The starting design is a nanobody that sits against its target, a winged helix-turn-helix transcriptional regulator from Eubacteriales, using CDR2, CDR3 and the adjoining framework. The structures described here, and every change in binding, come from computer prediction rather than experiment.

Target sequence, possibly a single domain of the protein: MDAARATVKKAGENVFLSQMEYRLLLMFMRNQGKVFTREEILSIVWEDSSQFLHRNTLTVYIKRLRQKLEDNPNEPEILKTIRETGYYIDR

Starting nanobody sequence: QVQLQESGGGLVQPGGSLRLSCAASGSILSFGSMGWYRQPPGKQREWVATIFRRGLLTYADSVKGRFAISRDNAKNTVYLQMNDLKPEDTAVYYCNALRNRVNSWGQGTQVTVSS

The predicted pose of the binder on its target:
């Protein structure tokens, strides 16, 4: 198991993040307020593969992360989108 | 308006411990996240730890394994247990809460780690 895989508590339960979900969350948390383009995210998170995942794949990971972070993933309060630009977590 | 009040700061020797508290004037379950930030002398404010409403915890690399964020929903309070404190942990510590896309901040509590 990769050390990037987080075990967190939610009302007495562990909330499981995949390796990729955890890396995304940490990237945003370390750089709060910065808007990351899709290309920047793919480069940073998949750096070792040297190949970019399809943009649809990034959208799936964002959706999954929102399902774990947000009360309503369709109206995110934490992990936000700037249309045609990218994603960010603001404080 | 939600008010946040930090407490528990002080002077401590290296290797020591402190527990910070952040009391909210309303239910902390109404926030999407709450967390701790710190501003070291002469530096910009930096993120320390966050607890998300759904229970996820995240930590900055510099404090992981030494600090623990937790909450008591009945008391509307978030805590930061700080262990194995180092001089570089010296800072004003701020509580933060996010609700309805608005961040609320406390006024800060000073932590000084010095021999």
């Amino acid at each position: 198991m990769d050390a990037a895989r987080a075990t967190v508590k939610k009302a007495g339960e562990n909330v499981f993040l995949s390796q990729m979900e955890y890396r995304l969350l940490l990237m945003f948390m370390r750089n709060q307020g910065k808007v990351f383009t899709r290309e920047e995210i793919l480069s940073i998170v998949w750096e070792d593969s040297s190949q970019f995942l399809h943009r649809n794949t990034l959208t799936v990971y964002i959706k999954r992360l929102r399902q774990k972070l947000e009360d309503n993933p369709n109206e995110p309060e934490i992990l936000k989108t700037i249309r045609e630009t990218g994603y960010y977590i603001d404080r | 308006q939600v008010q946040l009040q930090e407490s528990g700061g002080g002077l401590v020797q290296p290797g020591g411990s402190l527990r910070l508290s952040c009391a909210a004037s309303g239910s902390i379950l109404s926030f999407g996240s709450m967390g701790w930030y710190r501003q070291p002398p002469g530096k910009q404010r930096e993120w320390v730890a966050t607890i998300f409403r759904r229970g996820l915890l995240t930590y900055a690399d510099s404090v992981k394994g030494r600090f623990a964020i937790s909450r008591d929903n009945a008391k509307n309070t978030v805590y930061l247990q700080m262990n194995d404190l180092k001089p570089e942990d010296t800072a004003v510590y701020y509580c933060n809460a996010l609700r309805n896309r608005v961040n609320s901040w406390g006024q800060g509590t000073q932590v000084t780690v010095s021999s």

Residues are numbered sequentially along each chain, not by an antibody scheme. The binder's Trp47, Thr50 and Phe52 gather around target Met29, and Phe52 also reaches target Leu25, Leu69 and Ile78. Binder Leu56 and Thr58 extend this largely nonpolar contact. Around it, binder Arg53 forms a salt bridge with target Asp71, and binder Asp61 with target Arg30, while CDR3 lies against target Glu77, Ile78 and Arg91.

## Design 1: G55I and R101L

Mutating the binder with G55I and R101L makes predicted affinity much lower than at the start. In CDR2, Gly55 has no stable contact, while Arg101 in CDR3 hydrogen-bonds to the backbone of target Pro76. The mutant cannot be placed reliably on the target. Leucine cannot make that side-chain bond, and isoleucine may strain a turn suited to glycine, so either could be responsible.

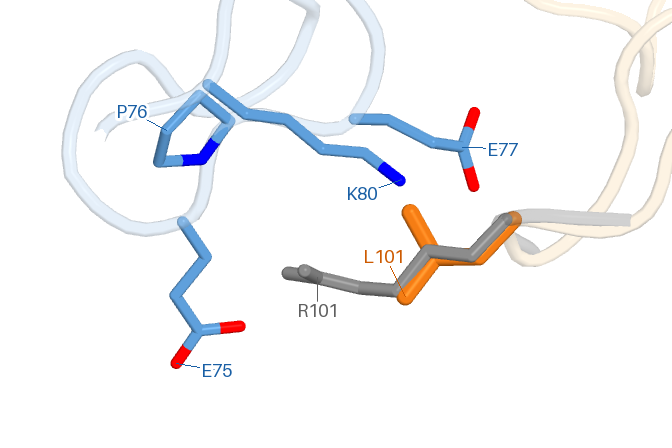
R101L overlaid on the earlier pose near target Glu75, Pro76, Glu77 and Lys80, with the old side chain gray, the new one orange and target residues blue. The close-ups each come from a single predicted structure, whose polar contacts are dashed; the text goes by what most predictions agree on, which may be fewer bonds.

## Design 2: R54N and N103Q

With R54N and N103Q, predicted affinity is lower than for the starting design. Binder Arg54 lies near the like-charged target Lys10 and hydrogen-bonds to the backbone of target Gln67 and Glu70; asparagine bonds to that of Lys68 instead. Binder Gln103 keeps the bond to the backbone of target Arg91. The nanobody shifts, however, and its Arg53 stops packing against target Asp71, which may outweigh any relief from repulsion.

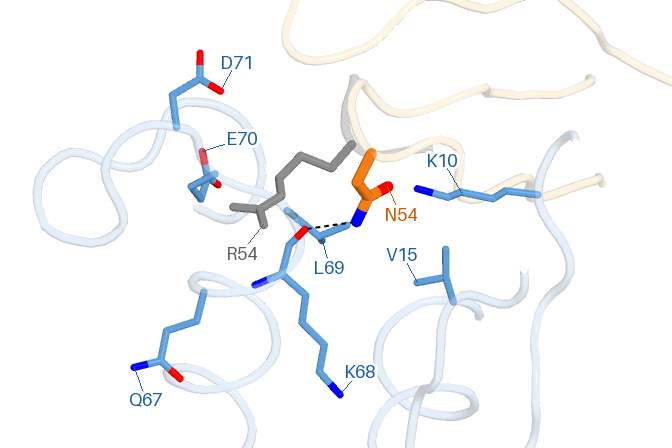
R54N with target Lys10, Gln67, Lys68, Glu70 and Asp71.

## Design 3: T58S and N103D

Pairing T58S with N103D gives far lower predicted affinity than the start. Binder Thr58 originally rests on target Leu25, and binder Asn103 on target Arg91, but no dependable arrangement emerges for the mutant. Serine removes a methyl group from a nonpolar contact and aspartate adds a charge; their effects cannot be separated here.

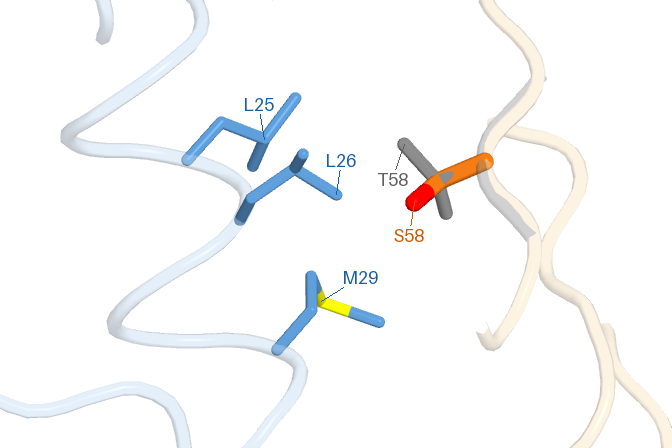
T58S overlaid on the earlier pose, beside target Leu25, Leu26 and Met29.

## Design 4: R54N and L57E

R54N combined with L57E gives higher predicted affinity than the start, making this the best design so far. The nanobody settles into a different position. Its Asn54 hydrogen-bonds to target Asp71 and the backbone of Leu69. Where binder Leu57 had no lasting contact, Glu57 lies against target Lys9, and their backbones hydrogen-bond. Binder Tyr59 likewise pairs with target Thr7, much as neighboring strands do in a sheet, while binder Phe52 trades target Leu25 for Ile89.

Since R54N also appears in design 2, its value may depend on the accompanying mutation and the pose. Both mutations are carried forward.

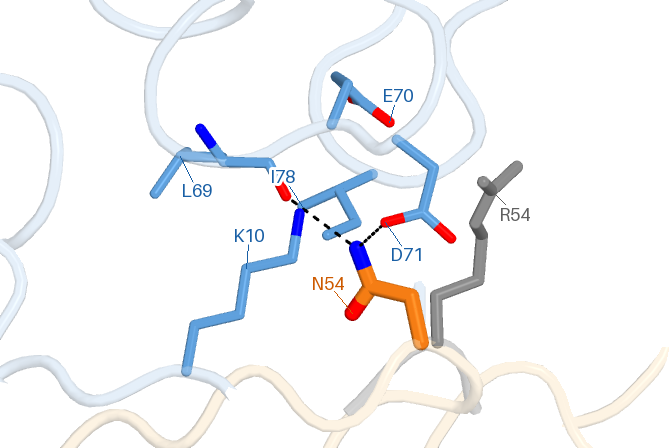
R54N, with the old binder overlaid on the new pose, near target Lys10, Leu69 and Asp71.

## Design 5: S33I

The single mutation S33I leaves predicted affinity far below that of the best design so far. Ser33, in CDR1, makes no consistent contact, and the mutant has no trustworthy placement, so contacts do not explain the result. A bulky, branched side chain may disturb the neighboring binder loops.

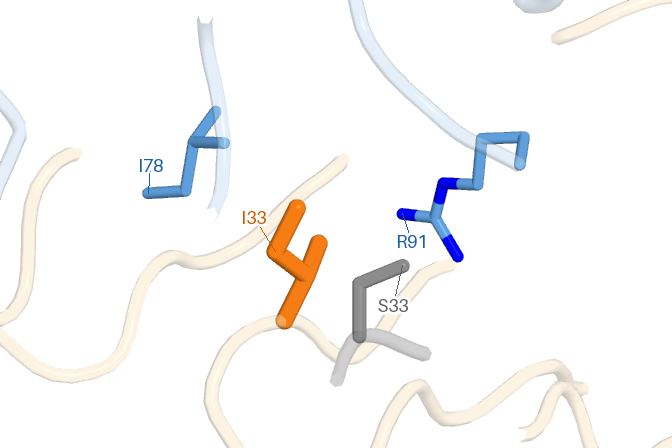
S33I with target Ile78 and Arg91.

## Design 6: N54Q

Predicted affinity is lower with N54Q. Glutamine carries the same amide one carbon farther out. It still touches target Asp71, and now reaches Ile78 and hydrogen-bonds to Glu77, but asparagine's bonds to Asp71 and the Leu69 backbone are gone. The shorter side chain appears better matched to this part of the target.

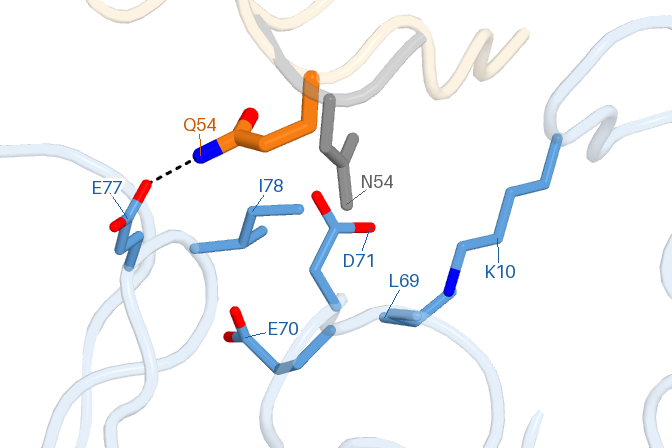
N54Q among target Leu69, Asp71, Glu77 and Ile78.

## Design 7: N54V and T58H

Together, N54V and T58H lower predicted affinity sharply, and the complex has no well-defined arrangement. Valine lacks the amide that binder Asn54 offers to target Leu69 and Asp71. Binder Thr58 only grazes target Thr7, Val8, Leu25 and Met29, but a polar histidine ring may fit poorly there. Either change could account for the drop.

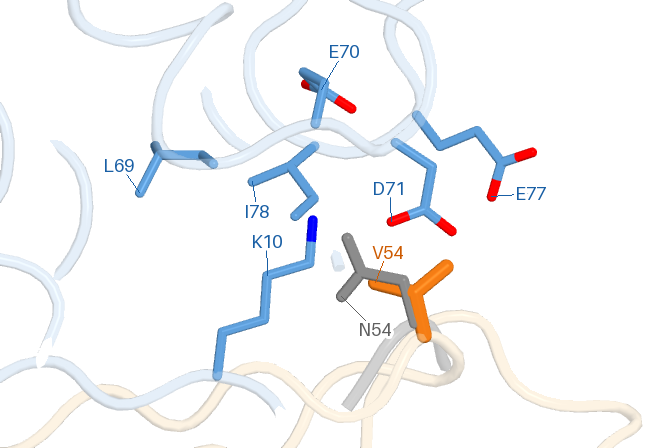
N54V overlaid on the earlier pose, near target Leu69, Asp71 and Ile78.

## Design 8: L56F and R101Y

The design carrying L56F and R101Y has much lower predicted affinity. In the best design so far, binder Leu56 nestles among target Val8, Lys10, Leu69 and Ile78, and binder Arg101 forms a salt bridge with target Asp90. The mutant's contacts are uncertain. Phenylalanine may crowd the leucine's site, and tyrosine cannot supply the charge for the bridge.

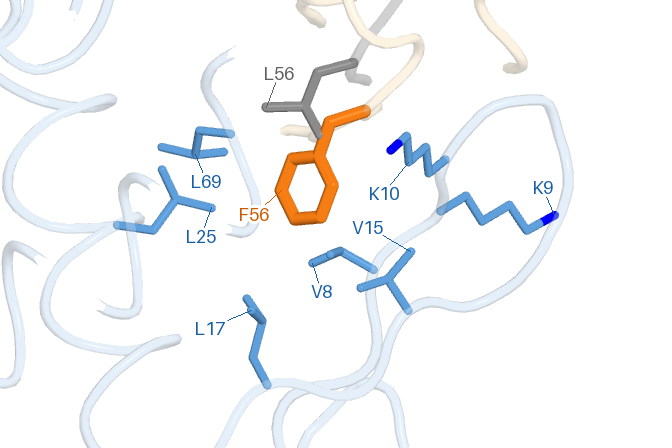
L56F with target Val8, Lys10, Val15, Leu17 and Leu69.

## Design 9: T58V

T58V raises predicted affinity and is kept. Valine has nearly the shape of threonine, with a methyl in place of the hydroxyl. Threonine's glancing touch becomes firmer packing against target Met29, and binder Thr50 gains a hydrogen bond to target Gln32. A fully nonpolar side chain probably suits this greasy patch because it avoids burying a polar group without a partner.

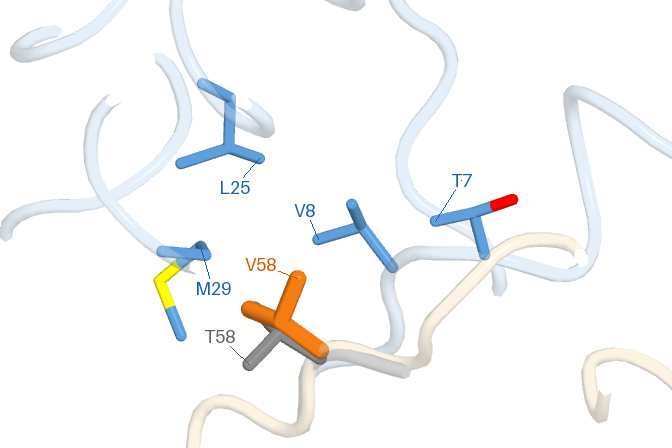
T58V beside target Thr7, Val8, Leu25 and Met29.

## Design 10: Y59K

Adding Y59K yields higher predicted affinity and a new best design so far. Lysine, like tyrosine, lies against target Thr7 and pairs with its backbone. Elsewhere, binder Lys64 meets the like-charged target Arg5, and binder Leu56 loses its packing with target Val8 and Lys10. These contacts offer no clear reason for the gain.

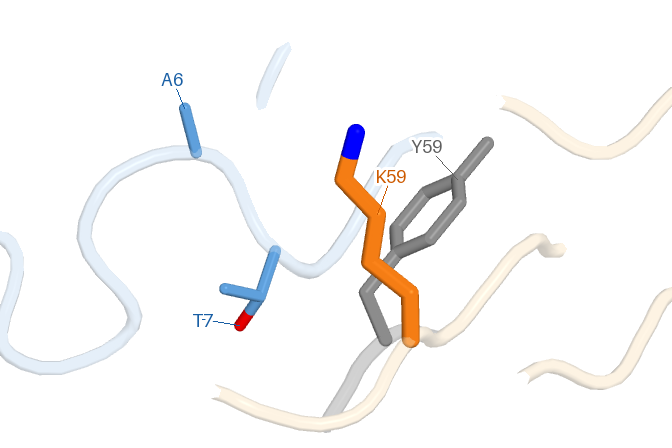
Y59K next to target Ala6 and Thr7.

## Design 11: L56K

With L56K, predicted affinity is far lower. Binder Leu56 sits against target Leu69 and Ile78, whereas the lysine mutant finds no convincing position. The likely cost is placing a charge, which prefers water, against nonpolar side chains.

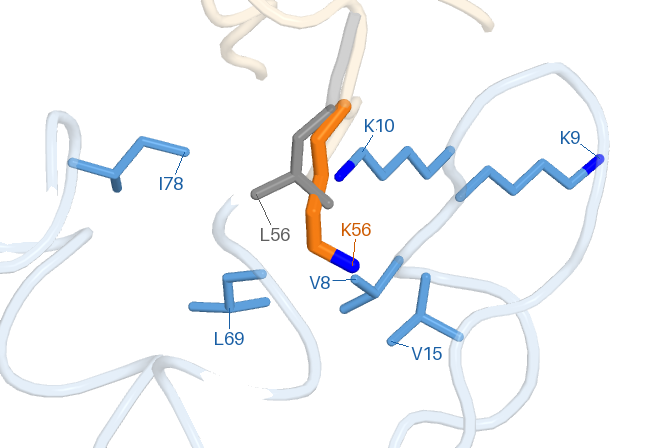
L56K overlaid on the earlier pose, near target Val8, Lys10, Leu69 and Ile78.

## Design 12: L98M

L98M leaves predicted affinity essentially unchanged. Methionine at this CDR3 position touches target Asp90 just as leucine does, suggesting that either similarly sized side chain serves. The best design so far retains Leu98.

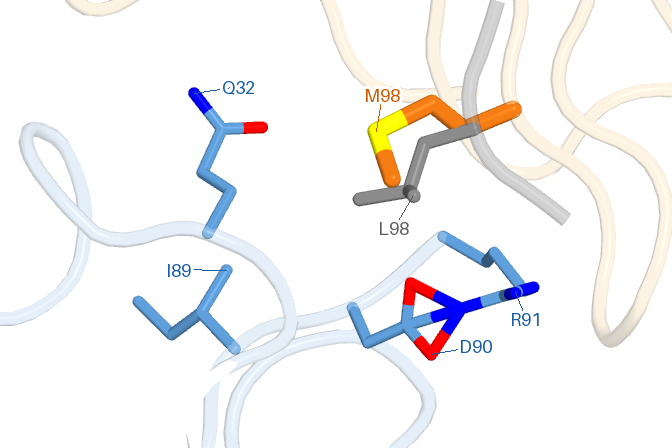
L98M with target Gln32, Ile89, Asp90 and Arg91.

## Design 13: R53D and E57L

Introducing R53D and E57L results in much lower predicted affinity. Binder Arg53 forms a salt bridge with target Glu77, but aspartate, which would repel that residue, holds no contact. Binder Leu57 loses the backbone pairing with target Lys9 and merely brushes Gly12, Glu13 and Val15. The nanobody moves, and its Asn54, Leu56 and Val58 lose contacts too. Charge reversal is a plausible cause, though it is not tested alone.

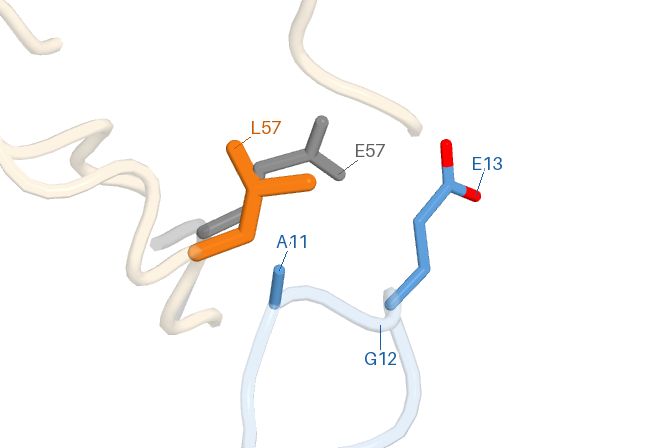
E57L, with the old binder overlaid on the new pose, near target Ala11, Gly12 and Glu13.

## Design 14: G32S and N103D

Predicted affinity is higher with G32S and N103D, and both are carried forward. Binder Asn103 has no regular partner in the current pose, whereas Asp103 forms a salt bridge with target Arg91. In CDR1, Gly32 skims that arginine and Ser32 makes no persistent contact. Binder Gly55 also gains a backbone hydrogen bond with target Ala11, and binder Lys64 leaves target Arg5.

The salt bridge is an attractive explanation, but G32S may contribute. N103D also appears in design 3, with a different partner and background, which shows why a paired result need not rule out either mutation.

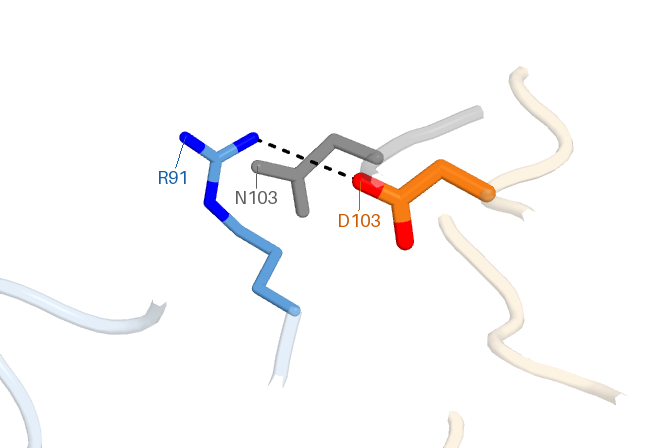
N103D beside target Arg91.

## Design 15: F52W and N54D

F52W with N54D takes predicted affinity far below that of the best design so far, leaving no reliable bound arrangement. Binder Phe52 fits among target Met29, Ile78 and Ile89, where tryptophan may be too large. Aspartate at binder position 54 would put a negative charge beside target Asp71. Crowding, repulsion or both could be at work.

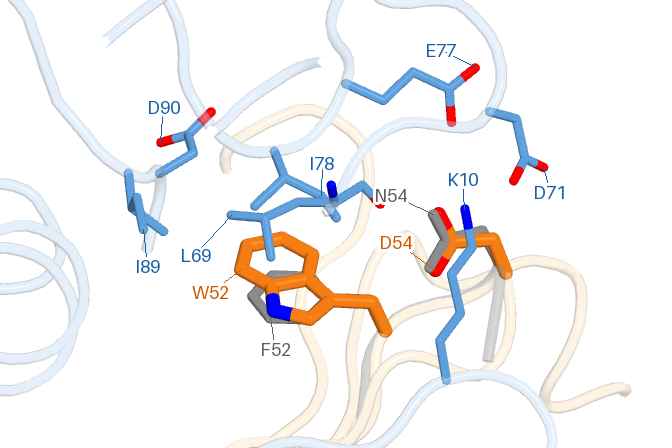
N54D and F52W overlaid on the earlier pose, with target Leu69, Asp71, Ile78 and Ile89.

## Design 16: R53S and N54S

The serine mutations R53S and N54S give lower predicted affinity. Binder Ser53 loses the salt bridge to target Glu77. Binder Ser54 loses the hydrogen bond to the target's Leu69 backbone and only just reaches Asp71 and Ile78. Serine seems too short for either role.

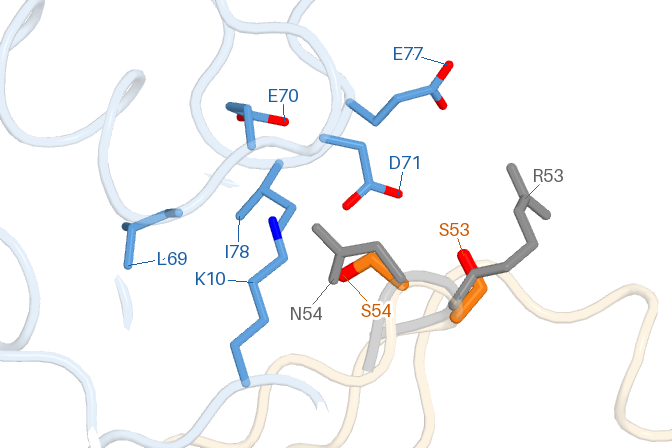
N54S and R53S near target Leu69, Asp71, Glu77 and Ile78.

## Design 17: N54S and E57L

When N54S is paired with E57L, predicted affinity is lower. Binder Ser54 again misses the bond to target Leu69, and binder Gly55 loses its bond with target Ala11. Binder Leu57 keeps both the packing and the backbone pairing with target Lys9, so that pairing does not require glutamate. This hints that position 54 is responsible, without isolating it.

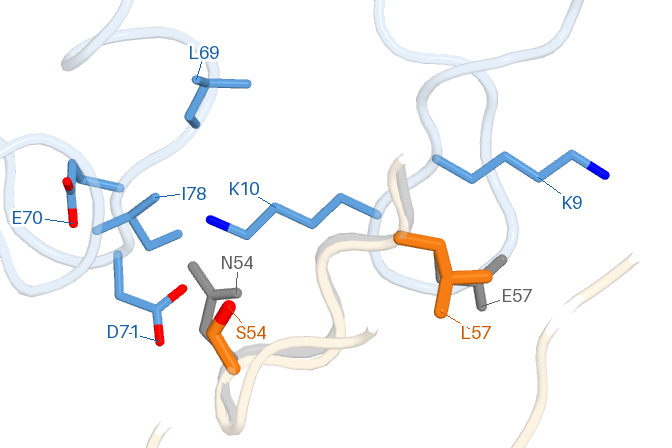
N54S and E57L with target Lys9, Leu69, Asp71 and Ile78.

## What this target wants from a binder

The best design overall is design 14, which carries G32S, R54N, L57E, T58V, Y59K and N103D. Its predicted affinity is much higher than the starting design's, and its interface is modelled with confidence.

Final nanobody sequence: QVQLQESGGGLVQPGGSLRLSCAASGSILSFSSMGWYRQPPGKQREWVATIFRNGLEVKADSVKGRFAISRDNAKNTVYLQMNDLKPEDTAVYYCNALRNRVDSWGQGTQVTVSS

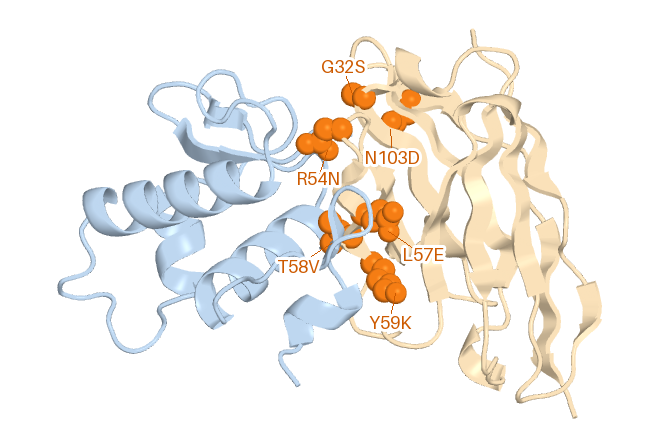
The final complex, with the target pale blue, the binder pale orange and side chains that differ from the start as orange spheres.

The predictions favor an interface carried mainly by CDR2, with the backbones of binder Gly55, Glu57 and Lys59 paired to target Ala11, Lys9 and Thr7. Alongside, they favor closely fitting nonpolar side chains: binder Phe52, Leu56 and Val58, supported by framework Trp47, cover the target patch formed by Leu25, Met29, Leu69, Ile78 and Ile89.

Around that patch, the preferred residues match the target in charge and reach. Binder Arg53 faces target Glu77, binder Asp103 faces target Arg91, and binder Asn54 has the length to hydrogen-bond to the target's Leu69 backbone.

The clearest things to avoid in the binder, each predicted from a single mutation, are lysine at 56, isoleucine at 33 and the longer glutamine at 54. Paired mutations argue more tentatively against larger rings at 52, 56 and 58, against replacing Gly55 or Arg101, and against giving up the positive charge at 53.